The starting design was a nanobody modelled against a divalent cation tolerance protein from Actinomycetes, possibly a single domain of it.

Target sequence: MTHVVVITTTATADAAADLGRAAVTRGLAACAQLVGPIRSIYRWEGAVQDDTEHQCWLKTTLEQVEPLTAFITEHHDYDVPEVIALPVVGGSPAYLDWVSAAVR

Starting nanobody: QVQLQESGGGLVQPGGSLRLSCAASGLSIEYSRMSWYRQAPGKERELVATTRGGTGITQYADSVKGRFTISRDNAKNTVSLQMNSLKPEDTAVYYCNLLFRFRPGEREYWGQGTQVTVSS

This is the structural model for those sequences.
């Protein structure tokens, strides 16, 4: 069983919380952890931006990445949202077993 | 420069149909939220229909569900509103709207509107 952290970034803390709550409620993720505020530095329309954003970190399994990405994209306020998956290369076995049991 | 140009408005009898079109220039609509709004004299502007870029998900105001259909043609950079079973209550100026949110960045554009009149 491959475990994954899916990260999405939002403009507000409330948006991150709403996505995380919905993902956990639907069994798409075992846990949603809200991270922020963060500063995002990026190029937009020819200029470097420096904005405040927020993240939702979702603990899940590889099998859930596709449906979770589709869900986040559908409900995200951004039209091209950051939704990325990072592999969990190891961890405490009881915690990882719980993640597997908590998702659909 | 980004411009939205509506067309297809006119006078139609109750029960009739019209097809509105909105041509965008200066910006691709592929990932943008394209919407139709309408405003009757003396009333607030209201959302009629929306189509999201990428996903293609559509949403409609309750008053038009089942009668109106929004569609997009990304290759022609246009969005359309097919309006069937028109009622006098649908009489309004219809506006095309483009909204694009990339991270906190946001751009919004409005067309000049096209008049739809439904009367005997």
């Amino acid at each position: 069983m491959t475990h994954v952290v899916v990260i999405t970034t939002t403009a507000t803390a409330d948006a991150a919380a709403d996505l995380g709550r919905a993902a956990v409620t639907r069994g798409l993720a075992a846990c949603a952890q809200l991270v922020g505020p963060i500063r995002s530095i990026y190029r937009w329309e020819g200029a470097v931006q420096d904005d405040t954003e927020h993240q939702c970190w979702l603990k899940t399994t590889l099998e859930q990445v596709e449906p979770l990405t589709a869900f986040i994209t559908e409900h995200h306020d951004y039209d091209v949202p950051e939704v990325i998956a990072l592999p969990v290369v190891g961890g405490s076995p009881a915690y990882l077993d719980w993640v597997s049991a908590a998702v659909r | 420069q980004v411009q939205l140009q509506e067309s297809g408005g006119g006078l139609v009898q109750p029960g009739g149909s019209l097809r509105l079109s909105c041509a965008a220039s200066g910006l691709s609509i592929e990932y943008s939220r394209m919407s139709w709004y309408r405003q009757a004299p003396g009333k607030e502007r209201e959302l009629v229909a929306t189509t999201r870029g990428g996903t293609g998900i559509t949403q409609y105001a309750d008053s038009v569900k089942g009668r109106f259909t929004i569609s997009r043609d990304n290759a022609k950079n246009t969005v359309s509103l097919q309006m069937n079973s028109l009622k006098p209550e649908d009489t309004a100026v219809y506006y095309c709207n483009l909204l694009f949110r990339f991270r906190p960045g946001e751009r919004e554009y409005w067309g000049q509107g096209t008049q739809v009149t439904v009367s005997s």

Residues are numbered sequentially along each chain, without an antibody numbering scheme. Every structure and effect described here came from computational prediction, not from measurement.

The nanobody's CDR3 lay across target strands bearing Y42, W44 and E53, and across a loop running from H76 to E82. Binder F100 and F102 met aromatic and aliphatic side chains, while R101 hydrogen-bonded through its backbone to target D79. Binder R33, R103 and R107 paired with acidic residues. In CDR2, R52 bonded to the target backbone and I57 rested on target E74. Each variant was compared with the best design so far, called the parent.

## Variant 1: F100S

Binder F100, in CDR3, packed against target W44, D79 and V80. With F100S, predicted binding was much weaker. No reliable pose emerged, probably because a small polar serine could not cover the surface that the ring had buried.

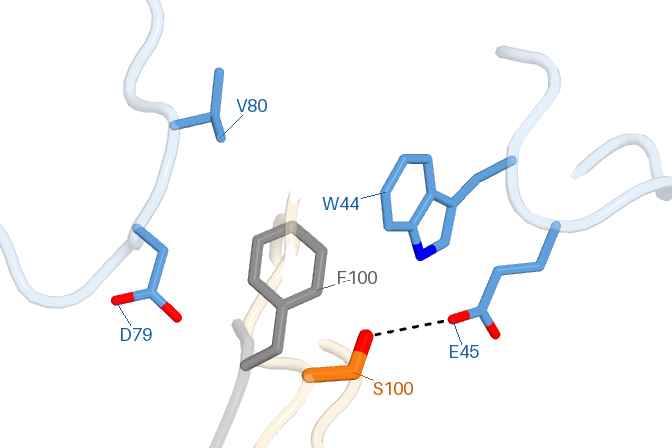
F100S near target W44, D79 and V80, with the old side chain gray, the new one orange and target residues blue. Dashes in these pictures mark polar contacts in a single prediction; a bond that most other predictions lack is treated as absent in the text.

## Variant 2: F102H

F102H replaced the other CDR3 phenylalanine, which lay against target Y42, W44 and V80. The variant was predicted to bind far worse, and its placement was uncertain. Histidine keeps a ring, but a smaller, more polar one that likely suits this hydrophobic patch poorly.

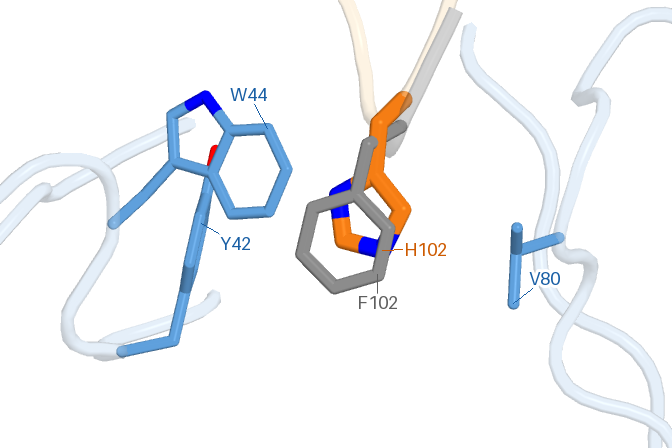
F102H beside target Y42, W44 and V80.

## Variant 3: R101H+R103L

In CDR3, R101 bonded to target D79 through its backbone, while R103 packed on target Y42, E53 and Y78 and formed salt bridges with E53 and E82. R101H+R103L was computed to be strongly unfavorable, with no dependable pose. Leucine cannot form those salt bridges, though either mutation may have contributed.

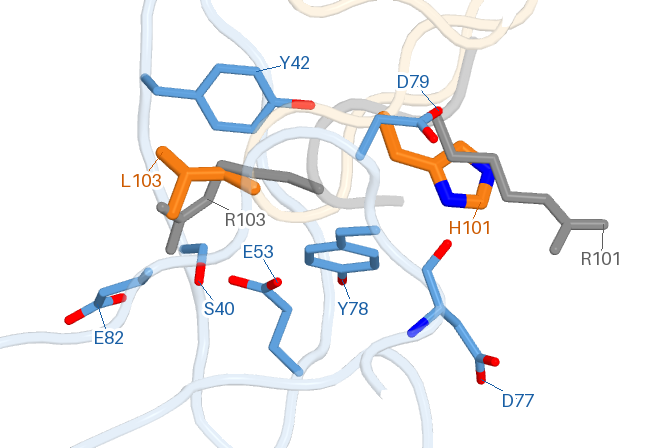
R101H+R103L near target Y42, E53, Y78, D79 and E82.

## Variant 4: R33T+R103H

Binder R33, in CDR1, hydrogen-bonded to the backbone of target D77 and paired with D79. R33T+R103H removed it along with the arginine bridging target E53 and E82. Predicted binding fell sharply, and the complex could not be modelled with confidence. Losing two positive charges against an acidic surface was a plausible cause.

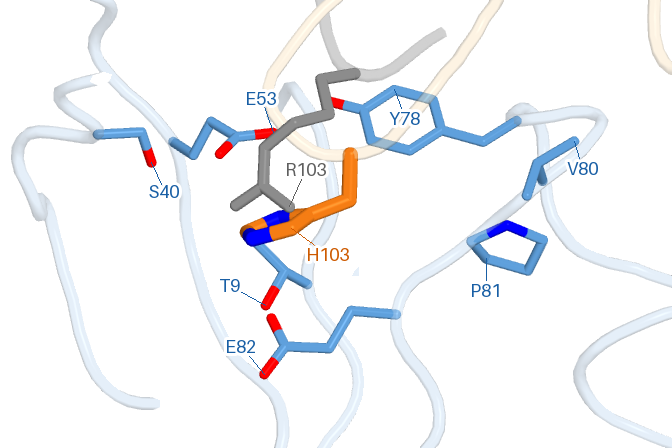
R103H among target E53, Y78 and E82.

## Variant 5: F100L

F100L put an aliphatic side chain in place of the ring touching target W44, D79 and V80. This variant was predicted to bind worse and lacked a trustworthy pose. The loss was milder than with serine, suggesting that hydrophobic bulk helped but did not replace a broad aromatic face.

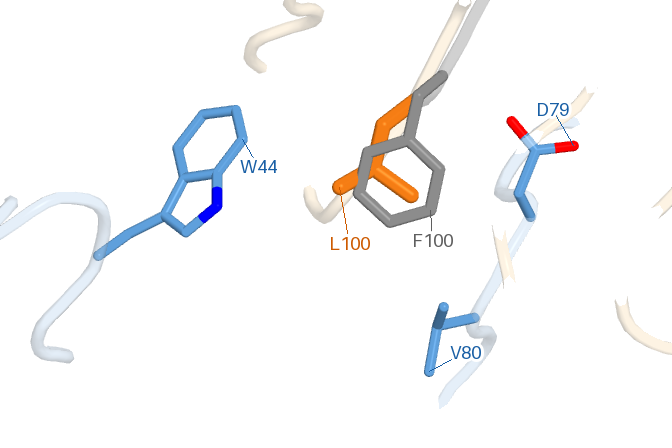
F100L next to target W44, D79 and V80.

## Variant 6: R33T+F100L

R33T+F100L combined that leucine with removal of the arginine holding target D77 and D79. The pair was computed to be highly unfavorable, and no convincing pose was found. Since F100L alone cost less, R33T appeared to add a penalty, presumably because threonine is short and uncharged.

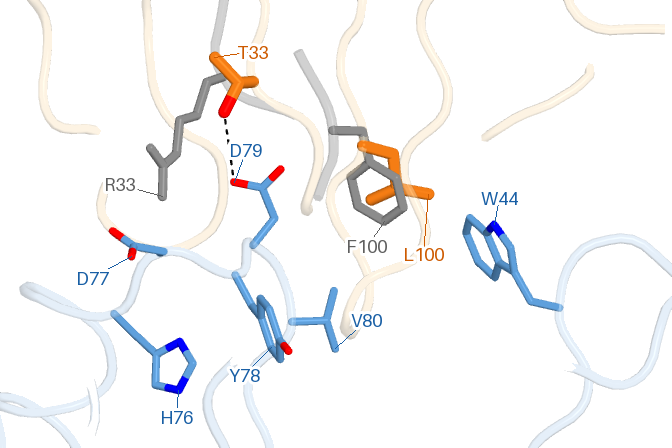
R33T+F100L with target W44, D77, D79 and V80.

## Variant 7: T55I

Binder T55, in CDR2, only grazed T73 on a target helix. T55I left predicted binding essentially unchanged. Isoleucine did pack against T73, but this peripheral contact seemed to add little, and the parent was kept.

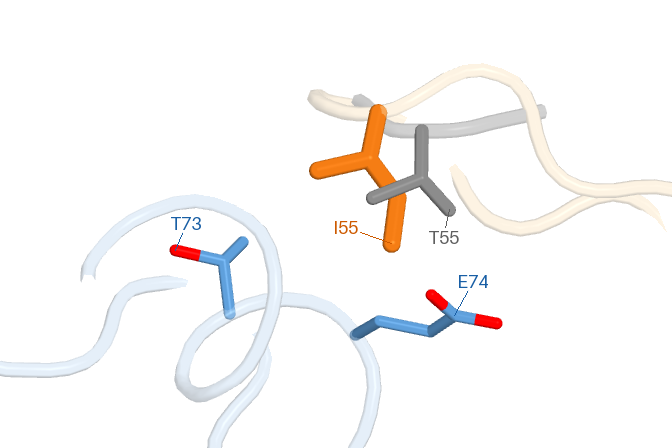
T55I near target T73 and E74.

## Variant 8: G105V

G105V added a side chain where CDR3 brushed target Y42 and W44. Predicted binding was weaker, and the pose became uncertain. Valine branches close to the backbone and may have strained or crowded the loop without offering a polar interaction in return.

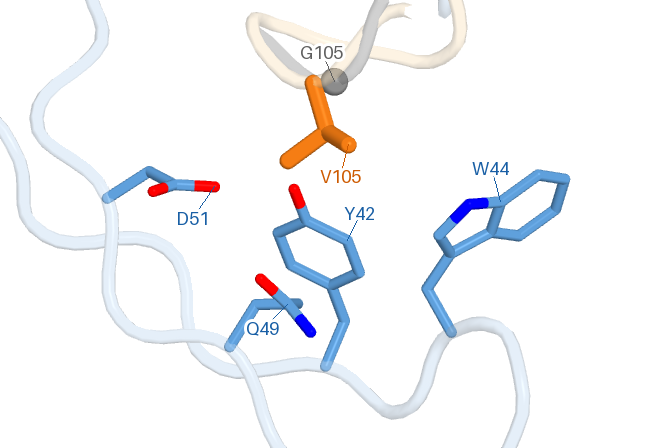
G105V facing target Y42, W44, Q49 and D51.

## Variant 9: F102H+R103E

F102H+R103E altered both the ring on target Y42, W44 and V80 and the arginine paired with target E53 and E82. The variant was predicted to bind much worse, with no credible placement. Glutamate would be expected to repel those acids, but F102H had caused a large loss by itself, so the cost of charge reversal remained unknown.

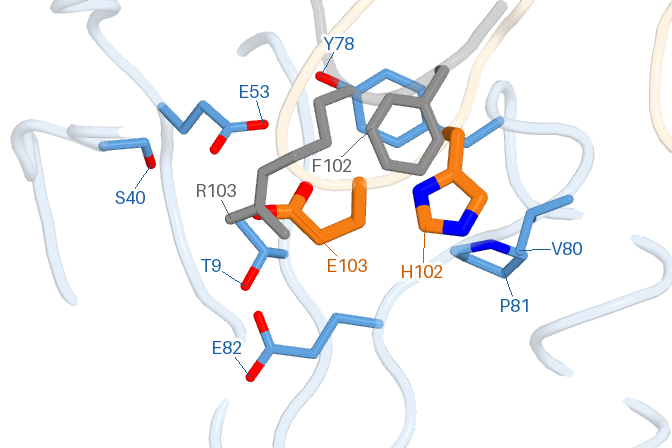
The F102H+R103E variant near target E53, Y78, V80 and E82.

## Variant 10: T55D+R103Y

T55D+R103Y changed the light contact with target T73 and the salt bridges to target E53 and E82. The combination was computed to be very unfavorable and gave no reliable pose. Tyrosine's lack of charge was a likely factor, although the added aspartate could also have mattered on this acidic surface.

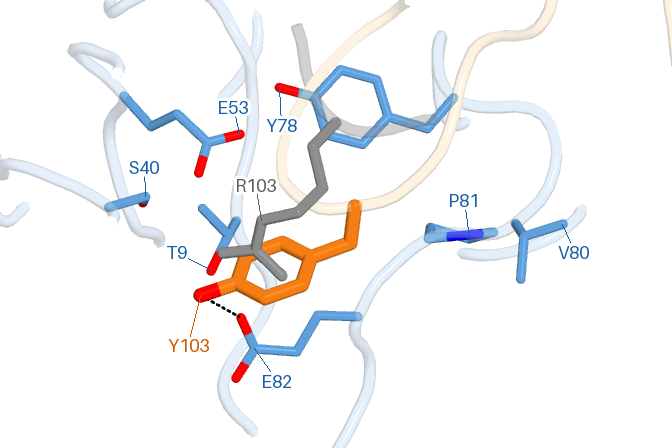
R103Y alongside target E53, Y78 and E82.

## Variant 11: Y31H+L99Y

Binder Y31, in CDR1, packed on target V80, and L99, in CDR3, made marginal contact with target D79. With Y31H+L99Y, predicted binding was stronger, and this variant became the parent. H31 still lay on V80 and Y99 still only skimmed D79, but binder R101 now packed against target Y78. The loops may have settled differently, though the contacts did not show which mutation was responsible.

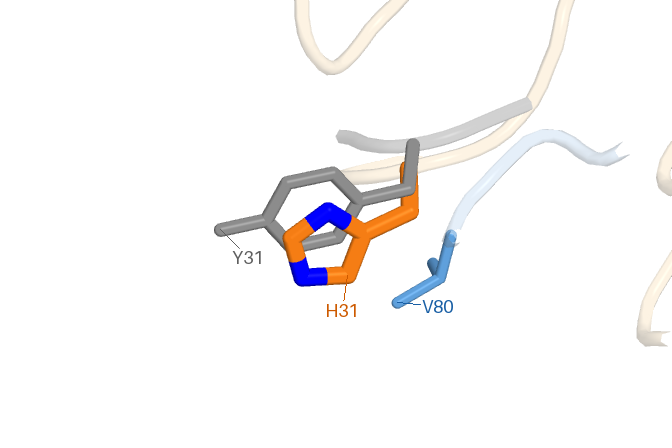
Y31H beside target V80.

## Variant 12: R52K+R103K

In the new parent, R52 of CDR2 formed a salt bridge with target D79, and R103 still bridged target E53 and E82. R52K+R103K was predicted to bind worse despite conserving both charges. K52 instead bonded to the backbone of target E74. K103 kept target Y42 and its salt bridge to E53 but lost Y78 and E82, and binder F102 slipped off Y42. Arginine's broad guanidinium group can probably engage more partners than lysine's single amine, at one or both positions.

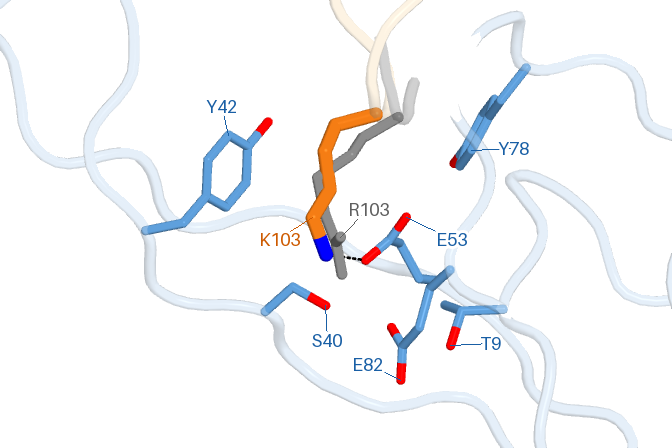
R103K with target Y42, E53, Y78 and E82.

## Variant 13: R103Y+P104L

R103Y+P104L replaced the arginine between target E53 and E82 and the neighboring CDR3 proline, which rested on target D51 and E53. Predicted binding was far weaker, with no well-defined pose. Lost charge pairing, a looser loop or both could have been responsible.

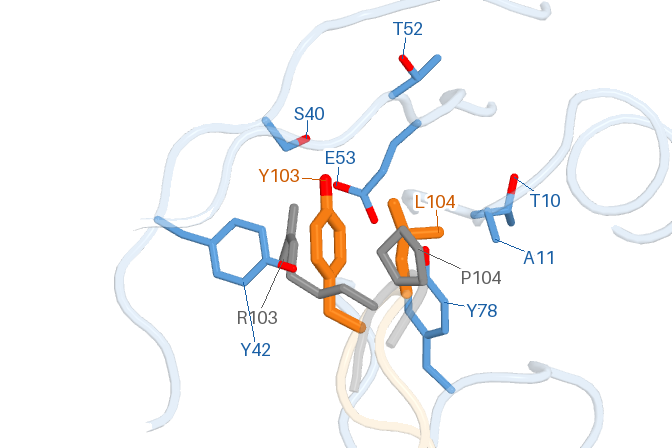
R103Y+P104L laid onto the earlier design's pose, near target Y42, E53 and Y78.

## Variant 14: R33M+P104V

Binder R33 bonded to the backbone of target D77 and packed and paired with D79, while P104 lay on target D51 and E53. R33M+P104V was computed to be strongly unfavorable. V104 retained the proline's contacts, whereas M33 made no lasting contact and binder I57 left target E74. This pointed toward the missing arginine, without excluding an effect of valine on loop shape.

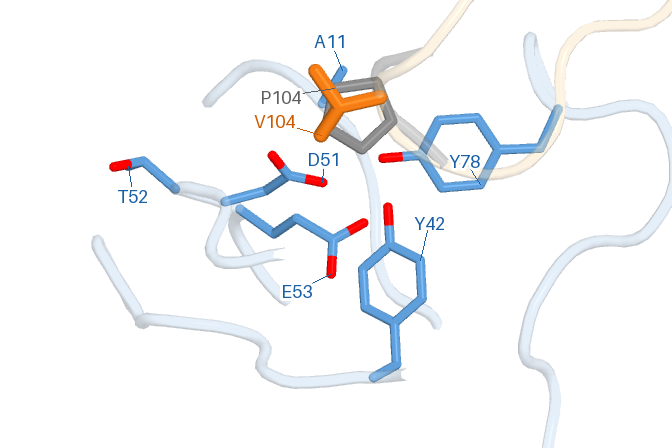
P104V against target D51 and E53.

## Variant 15: Y99S+F102M

Y99S+F102M changed a residue at the fringe of target D79 and the ring on target Y42, W44 and V80. The variant was predicted to bind far worse and could not be placed confidently. Flexible methionine may have been a poor substitute for a flat ring, and serine may have removed support for CDR3.

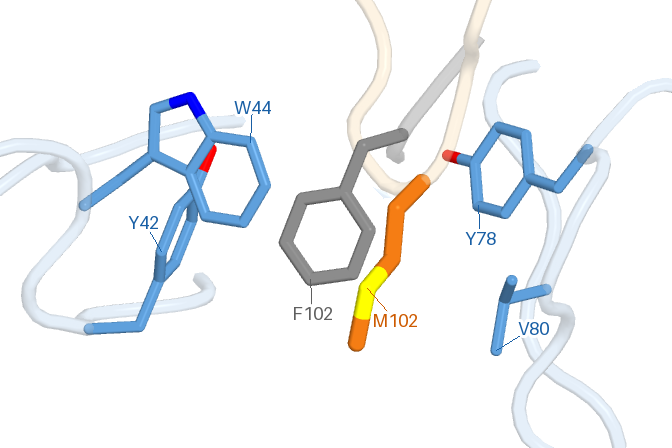
F102M near target Y42, W44 and V80.

## Variant 16: R33Y+F100G

R33Y+F100G exchanged the arginine at target D77 and D79 and the phenylalanine on target W44, D79 and V80. Predicted binding dropped steeply, leaving no dependable pose. Tyrosine offers no positive charge and glycine no side chain, so both sets of contacts probably suffered.

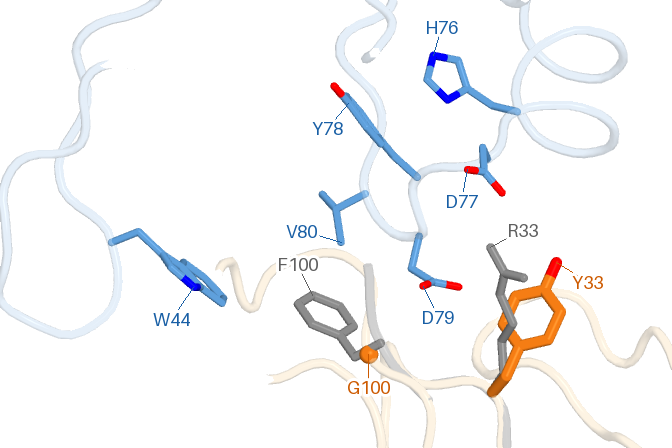
R33Y+F100G laid onto the earlier design's pose, by target W44, D77, D79 and V80.

## Variant 17: R52M+R101I

Binder R52 paired with target D79, while R101 bonded to D79 through its backbone and packed on target Y78. R52M+R101I was computed to be highly unfavorable, and its pose was unresolved. Methionine cannot make a salt bridge, and branched isoleucine may have disturbed the backbone bonds, but their effects could not be separated.

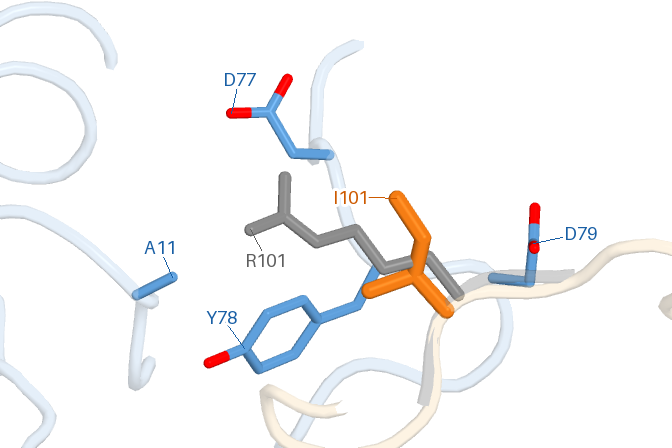
R101I beside target D77, Y78 and D79.

## Variant 18: R103H

R103H, on its own, replaced the arginine that packed on target Y42, E53 and Y78 and paired with E53 and E82. Predicted binding was much weaker, with no reliable placement. This isolated the importance of position 103, where histidine was probably too short and too seldom charged to bridge the two glutamates.

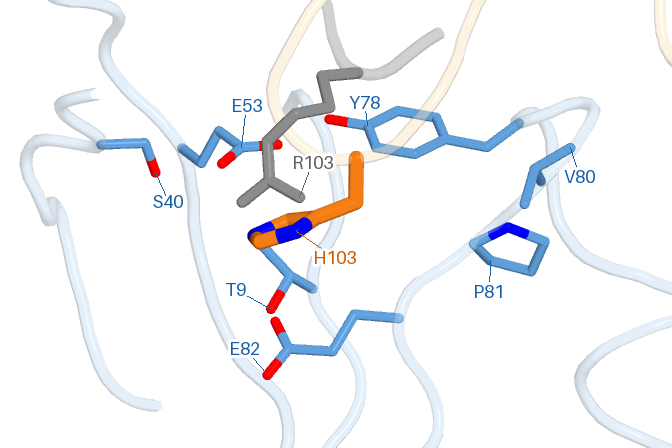
R103H near target E53, Y78 and E82.

## Variant 19: G105R

In the parent, G105 of CDR3 had no persistent contact with the target. G105R was predicted to bind much better and was carried forward. R105 packed on target W44, hydrogen-bonded to Q49 and formed a salt bridge with D51. Unlike valine, arginine is unbranched near the backbone, and it likely had the length and charge to use this aromatic and acidic patch.

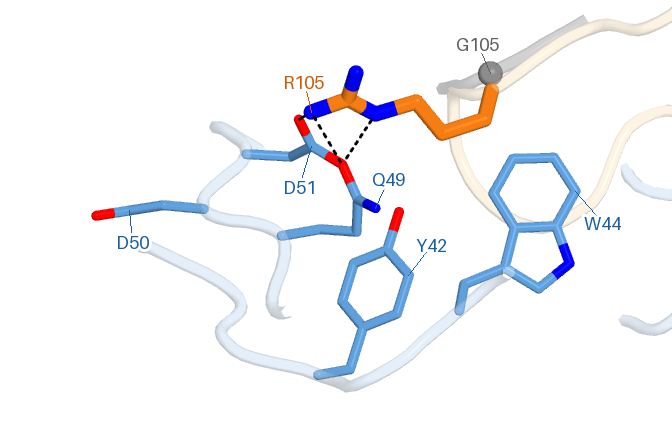
G105R with target W44, Q49 and D51.

## The final design

The best design carried Y31H+L99Y+G105R. It was predicted to bind much better than the starting nanobody, although confidence in its modelled interface was only moderate.

Final sequence: QVQLQESGGGLVQPGGSLRLSCAASGLSIEHSRMSWYRQAPGKERELVATTRGGTGITQYADSVKGRFTISRDNAKNTVSLQMNSLKPEDTAVYYCNLYFRFRPREREYWGQGTQVTVSS

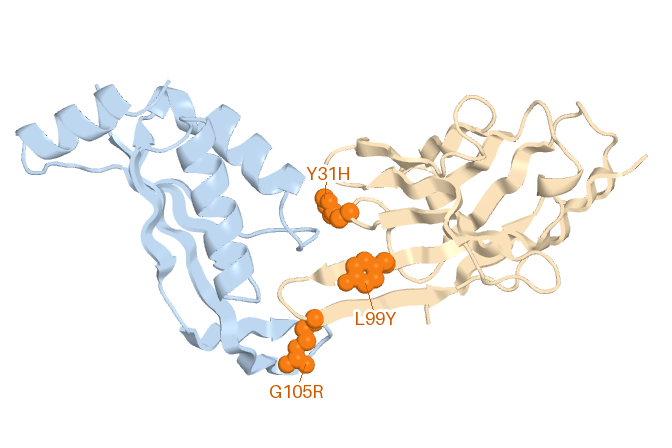
The final complex, with the target pale blue, the binder pale orange and side chains differing from the start as orange spheres.

## What this target wants

The predictions favored an aromatic core bordered by arginines. Binder F100 and F102 covered target Y42, W44 and V80 between them, and neither position tolerated the replacements tried. Around them, the favored design used R103 for target E53 and E82, R33 and R52 for D79 and the nearby backbone, and R105 for W44, Q49 and D51. The evidence was most direct for R103 and R105, since R33 and R52 changed only alongside other residues.

The backbone of binder R101 also held target D79, and P104 rested on target D51 and E53, but neither was tested alone. Binder R107 paired with target E45 and was never varied. H31 and Y99 were favored as a pair, while extra hydrophobic bulk at binder position 55 made no clear difference.

The predictions argued against smaller or more polar residues at binder positions 100 and 102, valine at 105, and stripping positive charge from the interface. Even lysine, tried at 52 and 103 together, fell short of arginine.